# An antibody Fv against a DUF4298 protein, change by change

Let's begin with the surface our antibody covers. It belongs to a DUF4298 domain-containing protein from Pasteurellaceae, and it is mostly helical, with exposed aromatic side chains and a pair of acidic residues where a loop meets a helix.

Here is the target: MLSKARLEQITKMEDILNETNDFLAEAEAFLEKWQAFLPKMETLERYYFDGDWREDYAAYEQGEIPPDLPCGVLGEDPVFNASVMQRELAVQWLKLISRILDNNK

And here is the starting Fv: VH: EVQLVQSGAEVKKPGASVKVSCKASGYTFTDLRIHWVRQAPGQGLEWIGGIRLIHDIIKYRQKFQGRVTMTADTSTSTVYMELSSLRSEDTAVYYCARLSLFRLNGYYTQAIGVWGQGTLVTVSS VL: DVQVTQSPSSLSASVGDRVTITCRSSQSAKDYYGGNQLSWYLHKPGKAPQLLIYEASNRASGVPDRFSGSGSGTDFTLTISSLQPEDFATYYCMQRRETRATFGQGTKVEIK

Here is the predicted structure of the unmutated complex.
């Protein structure tokens, strides 16, 4: 018969395992969402950095965009700031991944 | 660490032009957004114009339209402001300044966070 | 063009006083995210301006917590809770609309 202290430790580890499984399921689901979203982000960035954004911005300045069309995307900052946010989040993921993988030895 | 280093003081006669440089050093970046601001003796800060290298967006305060030209040399990370047809009231300290990125909850924002040391331009007969 | 007006234009105060400066804009400072593109700067003769507050209420790195900003839309306030000897300077608000910017006329804070 194992000691009470050992049985309590087993219970604590079982609880942590259950939390771990729940967390990893959520993490996998979000990873899949981010991977699926990347083509949209790439499309938005291509439009902004290498595409027609500059011409559309000029049209907006000249009043050629219907006033009731939502065009926040034609602001100078919004797409740039979102691109920076994604890059900074990616850096934080790399730090986390590095920490996790150091433990695999 | 980002720094902006401006060219030195200038003495000019009325009717001449002045070209002030602003070199961004100590960093690598994909976007350079520079504003030019001046302060005449006894006056407040006055925005002259701004340049964004991505997309070649350049805006001038209407007061300076036709007298100011901003250009950039991306290979040296240097922006220039040229003011022509100088008058005595153009005597001022001229600053360049750049937008910095700041993290807030859930997004990034930008504000002028880095200033050059200033360049005194004196216009006198 | 956007008009930005500060009040007062100057004030005299003693060390330890609470100082309040207001800034009013002719157009809303809110951007796409609903954030207020309104900043506060400190400027002393012979030195470059220094960022104090960005996006109306956020202190820049290294700025003492006696400085605080508030407001939204067109009306903004800078508060110095307890004035220190190094705080005698001219203060500016600035509204940015993308690449365009407008400074207020400034508020000179002088020692009594």
């Amino acid at each position: 018969m194992l000691s009470k202290a050992r049985l309590e430790q087993i219970t604590k580890m079982e609880d942590i395992l259950n939390e771990t499984n729940d967390f990893l399921a959520e993490a996998e689901a979000f990873l899949e969402k981010w991977q699926a979203f990347l083509p949209k982000m790439e499309t938005l960035e291509r439009y902004y950095f290498d595409g027609d954004w500059r011409e559309d911005y000029a049209a907006y300045e000249q009043g050629e965009i219907p006033p009731d069309l939502p065009c926040g995307v034609l602001g100078e900052d919004p797409v740039f700031n979102a691109s920076v946010m994604q890059r900074e989040l990616a850096v934080q993921w790399l730090k986390l991944i590095s920490r996790i993988l150091d433990n695999n030895k | 660490e980002v720094q902006l280093v401006q060219s030195g003081a200038e003495v000019k006669k009325p009717g001449a032009s002045v070209k002030v440089s602003c070199k961004a050093s100590g960093y690598t970046f994909t976007d350079l957004r520079i504003h030019w601001v001046r302060q005449a003796p006894g006056q407040g800060l006055e925005w002259i114009g701004g340049i964004r290298l991505i997309h070649d967006i350049i805006k001038y305060r209407q007061k300076f339209q036709g007298r100011v030209t901003m250009t950039a040399d991306t290979s040296t990370s240097t922006v220039y402001m040229e003011l022509s047809s100088l008058r005595s009231e153009d005597t001022a300290v001229y600053y360049c300044a750049r937008l910095s990125l700041f993290r807030l909850n859930g997004y990034y924002t930008q504000a002028i966070g880095v200033w050059g040391q200033g360049t005194l331009v004196t216009v006198s007969s | 063009d956007v008009q930005v007006t500060q009040s007062p234009s100057s004030l005299s105060a003693s060390v330890g006083d609470r100082v309040t400066i207001t800034c009013r804009s002719s157009q809303s400072a809110k951007d796409y995210y609903g954030g207020n593109q309104l900043s506060w700067y400190l400027h002393k003769p012979g030195k470059a301006p220094q960022l104090l507050i960005y996006e109306a209420s956020n202190r820049a790195s290294g700025v003492p917590d006696r400085f605080s900003g508030s407001g939204s839309g067109t009306d903004f306030t800078l508060t110095i809770s307890s004035l220190q000897p190094e705080d005698f300077a001219t203060y500016y608000c600035m509204q940015r609309r993308e690449t365009r910017a407008t400074f207020g006329q400034g508020t000179k804070v002088e020692i009594k």

All structures and outcomes are computed rather than measured, with each effect drawn from comparing predicted interfaces. Numbering runs sequentially along each chain. Binder residues carry VH or VL, and unprefixed residues are the target's. Each trial starts from the best design so far, which we call the parent.

## Trial 1: VH K59L and VL Y32W

So, VH K59L with VL Y32W versus the parent: the variant is predicted to bind far more weakly. In the parent, VH K59 forms a salt bridge with E61, and VL Y32 rests against G72. Leucine cannot keep that bridge, but the variant has no reliable placement on the target, so either change could be responsible.

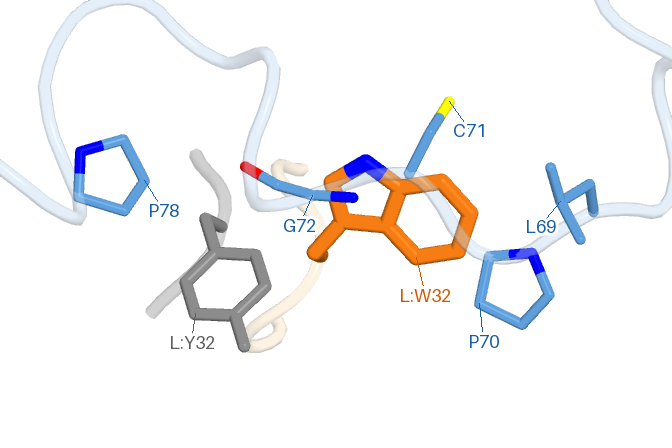
VL Y32W near P70, G72 and P78, with the old side chain gray, the new one orange and target residues blue. Throughout, dashed lines are the polar contacts of just the one model drawn; the text goes by what most predictions agree on, which may be fewer bonds.

## Trial 2: VH I54V and VH K59M

According to the prediction, VH I54V with VH K59M makes the binder far worse at holding the target. Again, its position is uncertain. Valine shortens a side chain that lay against F49 and F80, and methionine removes the charge facing E61. Both trials so far lose that lysine, which suggests it matters, though neither isolates it.

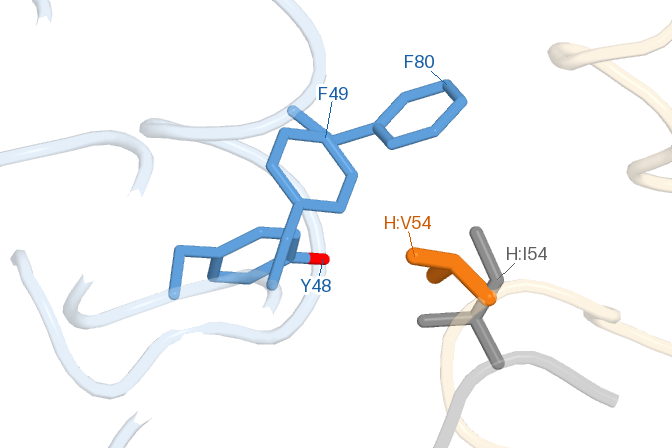
VH I54V beside Y48, F49 and F80.

## Trial 3: VH R33K and VH G106I

For VH R33K with VH G106I, the computed verdict is essentially no change from the parent. The arginine bridges both E76 and D77; lysine keeps only D77, which also gains a hydrogen bond from VH Q110, perhaps in compensation. VH position 106 only grazes M85 either way. We keep the parent.

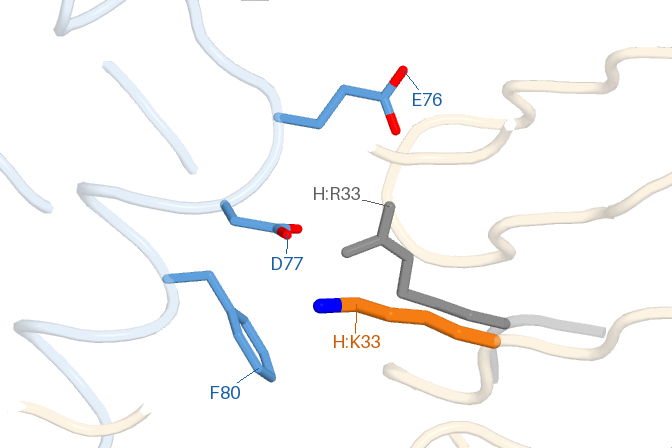
VH R33K beside E76, D77 and F80.

## Trial 4: VL Y32F

The VL Y32F variant is expected to bind about as strongly as the parent, which stays. Either ring sits against G72, so the hydroxyl seems dispensable. Elsewhere, VH Y108 adds packing against N81.

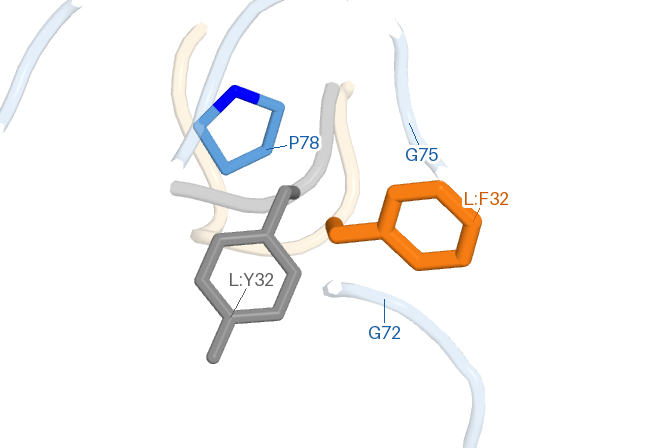
VL Y32F near G72, G75 and P78.

## Trial 5: VH D31L and VH I57Y

Following VH D31L and VH I57Y, the modelled complex shows severely impaired binding. In the parent, VH D31 touches F80, while VH I57 nestles against W53, Y57 and E76. Tyrosine may be too bulky there, but with two changes and no trustworthy arrangement to inspect, that is conjecture.

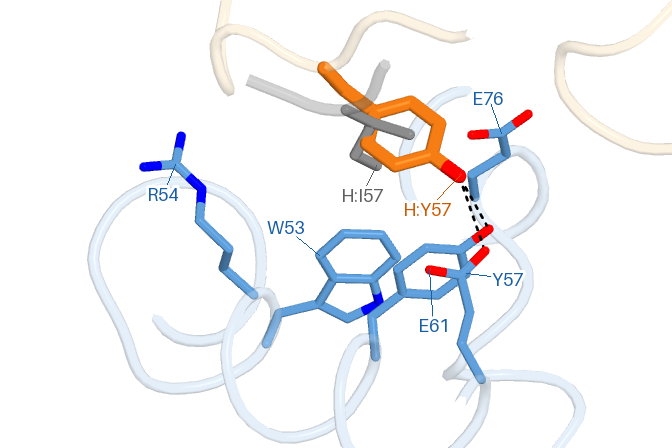
VH I57Y among the target's W53, R54, Y57, E61 and E76.

## Trial 6: VH Q110K and VL E98S

Next come VH Q110K and VL E98S, which together hurt predicted binding. The lysine trades a hydrogen bond to N81 for a salt bridge with D77. The serine removes a negative charge near E76 and hydrogen-bonds to Y57 and E76, but gives up packing on G75 and E76. Apparently the attractive new contacts don't repay what is lost.

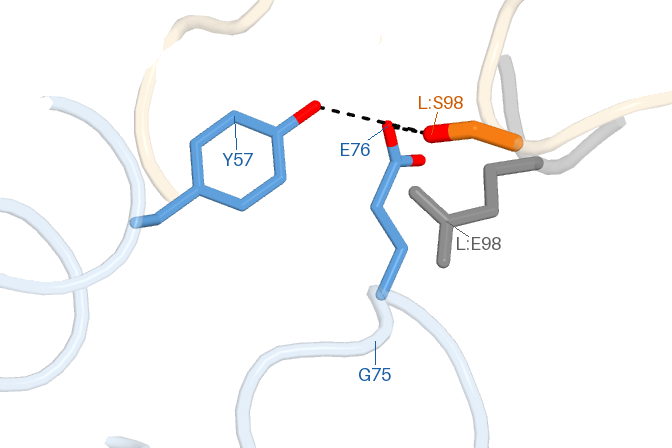
VL E98S near Y57, G75 and E76.

## Trial 7: VH R103I and VH Y107L

So, VH R103I with VH Y107L versus the parent: they are predicted to bind about the same. VH position 103 leaves M85 and merely brushes E88, while VH position 107 loses its faint touch on M85. These CDR-H3 contacts look peripheral. Our parent is still the starting design.

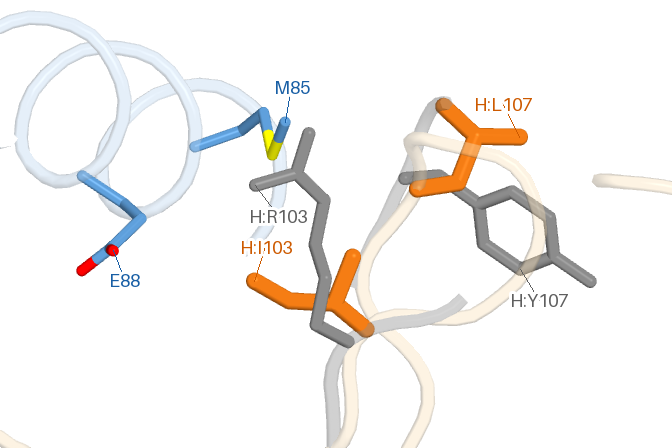
VH R103I and VH Y107L with M85 and E88.

## Trial 8: VH Y107R and VL E98D

According to the prediction, VH Y107R with VL E98D makes the binder better at holding the target. The arginine, like the tyrosine, hardly reaches M85. The aspartate lets go of G75 but keeps its packing on E76 and its hydrogen bond to that backbone, despite their like charges. The shorter acid may fit more comfortably, though we can't divide the credit. Both changes go forward.

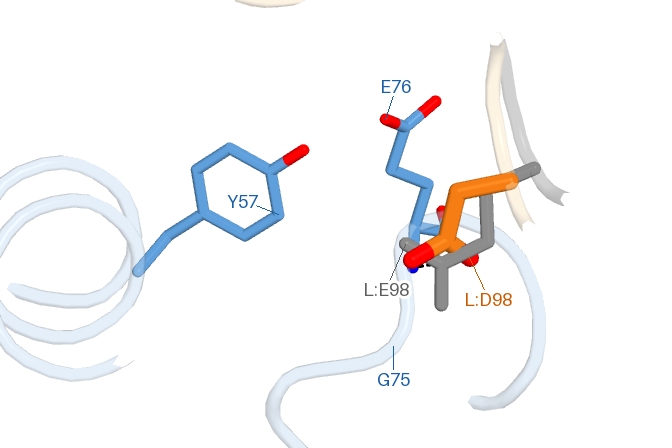
VL E98D near Y57, G75 and E76.

## Trial 9: VH R52N and VH R107Y

For VH R52N with VH R107Y, we compute no real change from the new parent, so we keep it. Asparagine hydrogen-bonds to E76 but lacks the arginine's bond to Y48. The restored tyrosine just skims M85. This hints that VL E98D drove the previous gain, unless the two present changes offset each other.

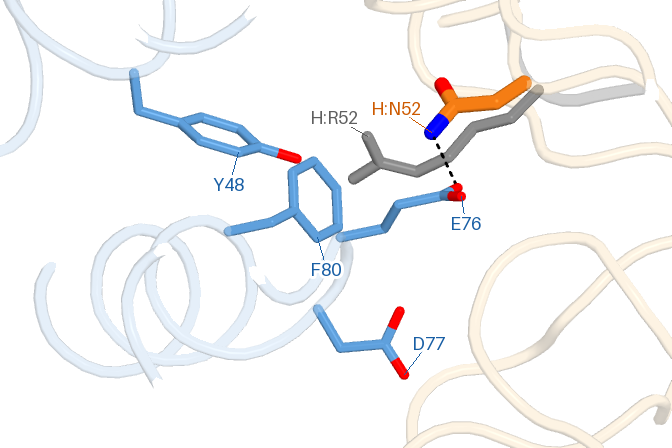
VH R52N with Y48, E76, D77 and F80.

## Trial 10: VH N105P and VL A60V

The variant with VH N105P and VL A60V is expected to bind more strongly. Neither position has a lasting contact with the target, before or after, so contacts don't explain this. Proline restricts the backbone and might steady CDR-H3, but the valine could matter too. Both join the parent.

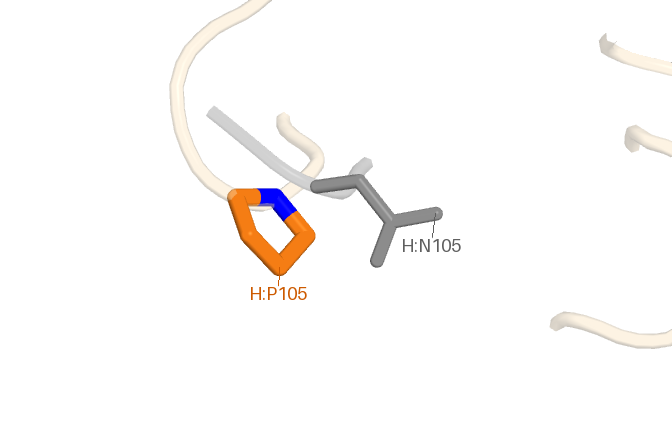
VH N105P, with no target residue close enough to draw.

## Trial 11: VL G35Y

Following VL G35Y, the modelled complex shows improved binding. Neither glycine nor tyrosine holds the target directly, but two neighbours in CDR-L1 gain contacts: VL Y32 reaches P70, and VL Y33 hydrogen-bonds to the G72 backbone. Replacing a flexible glycine plausibly settles the loop. This becomes the parent.

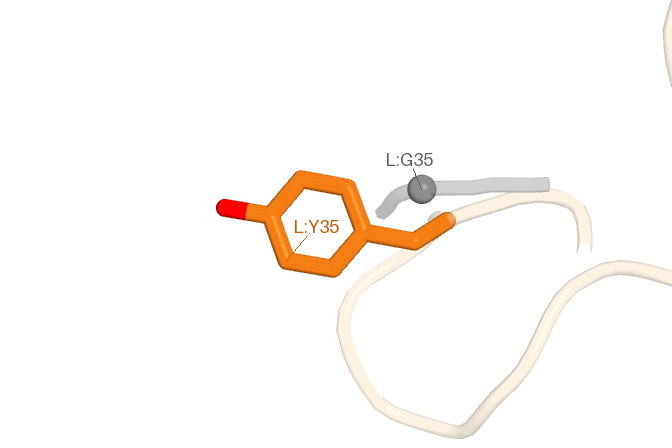
VL G35Y, with no target residue in drawing range.

## Trial 12: VH R52Y and VH Y108W

Next come VH R52Y and VH Y108W, which together neither help nor hurt predicted binding. The tyrosine keeps a hydrogen bond to Y48, and the tryptophan covers the same N81, V84, M85 and E88, so either large ring seems to suit that helix. VL R97 gains a bond to Y60 as VL Y33 loses its bond to G72. The parent stays.

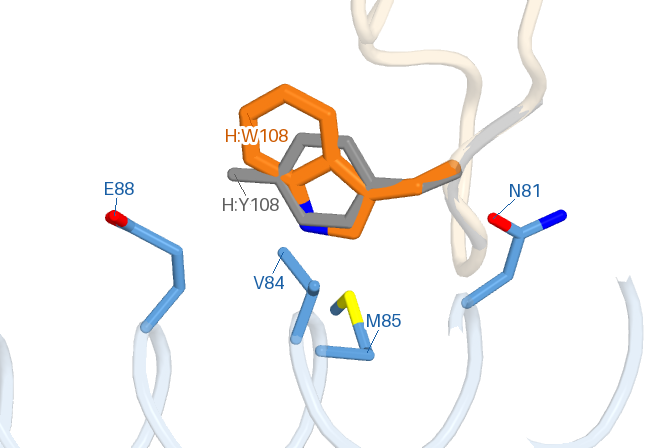
VH Y108W against N81, V84, M85 and E88.

## Trial 13: VL Y32N

So, VL Y32N versus the parent: predicted binding is about equal. Asparagine stays against G72 and hydrogen-bonds to Y60 and the C71 backbone, but the P70 contact goes, as does the bond from VL Y33 to G72. It looks like an even trade, and we don't carry it forward.

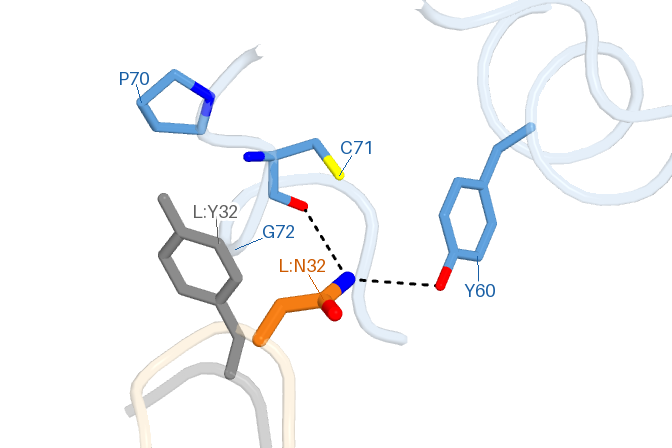
VL Y32N with Y60, P70, C71 and G72.

## Trial 14: VH I54W and VH L101D

According to the prediction, VH I54W with VH L101D leaves the binder much worse at holding the target. Tryptophan still lies on F49 and adds a bond to its backbone. Aspartate, however, abandons the leucine's packing on F80 and V84, and elsewhere VH R33 loses its bridge to E76. A charge facing that hydrophobic patch is a likely cause, though the tryptophan's bulk may contribute.

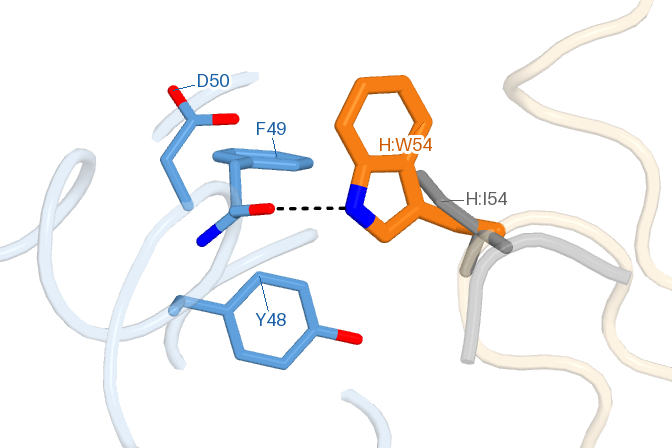
VH I54W beside Y48, F49 and D50.

## Trial 15: VL T99S

For VL T99S, the computed result is level with the parent, which we retain. Serine keeps both hydrogen bonds to E76, one from its backbone and one from its hydroxyl, so the threonine's methyl appears unimportant.

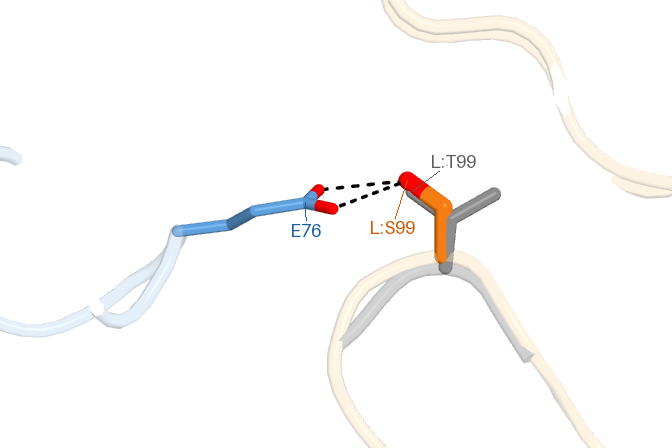
VL T99S beside E76.

## Trial 16: VH Q110Y

The VH Q110Y variant is expected to bind far less strongly. Tyrosine still hydrogen-bonds to N81 and adds packing on D77, but other contacts shift. VH R52 gains a bridge to D77, while VH R33 loses E76, VH I54 loses F49 and VH I57 loses R54. The ring probably needs more room than this site offers.

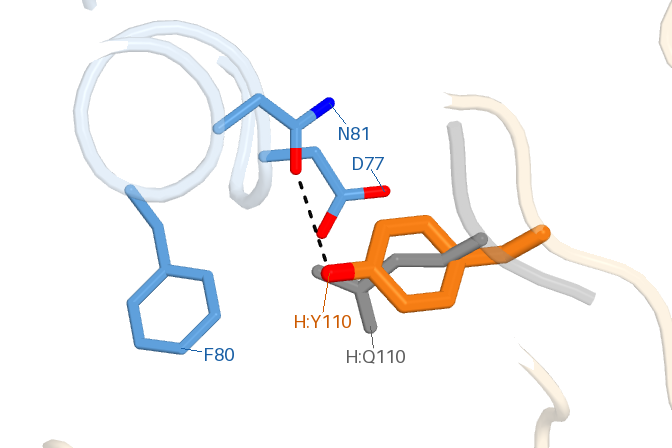
VH Q110Y with D77, F80 and N81.

## The resulting design

The best design overall comes from trial 11. It carries VH N105P, VH Y107R, VL G35Y, VL A60V and VL E98D. Its interface is confidently modelled, and its predicted binding is far better than the start's.

Here is its sequence: VH: EVQLVQSGAEVKKPGASVKVSCKASGYTFTDLRIHWVRQAPGQGLEWIGGIRLIHDIIKYRQKFQGRVTMTADTSTSTVYMELSSLRSEDTAVYYCARLSLFRLPGRYTQAIGVWGQGTLVTVSS VL: DVQVTQSPSSLSASVGDRVTITCRSSQSAKDYYGYNQLSWYLHKPGKAPQLLIYEASNRVSGVPDRFSGSGSGTDFTLTISSLQPEDFATYYCMQRRDTRATFGQGTKVEIK

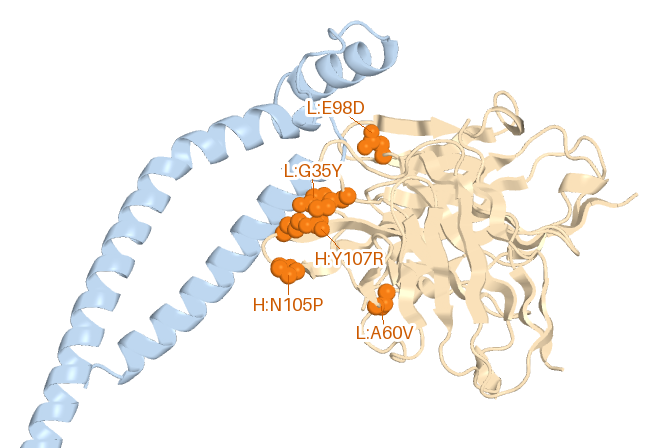
The whole complex, with the target pale blue, the binder pale orange and side chains that differ from the start as orange spheres.

## What this target wants

The predictions favor surrounding E76 and D77 with positive charges and hydrogen bonds: basic side chains at VH 33 and VL 96, and a small hydroxyl at VL 99. Even so, aspartate suits VL 98. They also favor aliphatic side chains at VH 54, VH 57 and VH 101 against F49, W53 and the F80–V84 patch, a large aromatic at VH 108, glutamine at VH 110, and probably lysine at VH 59 facing E61. VH H55 grips Y48, W53 and R54, although it, like VL R96, is never varied.

Avoid a bulky ring at VH 110. On the less certain evidence of paired changes, also avoid bulk at VH 57, an acid at VH 101 and an uncharged VH 59. There is more freedom at VL 32, VH 52 and VH 103. And look beyond the contact surface, because the predictions also favor residues such as VL Y35, which seem to help by positioning their neighbours.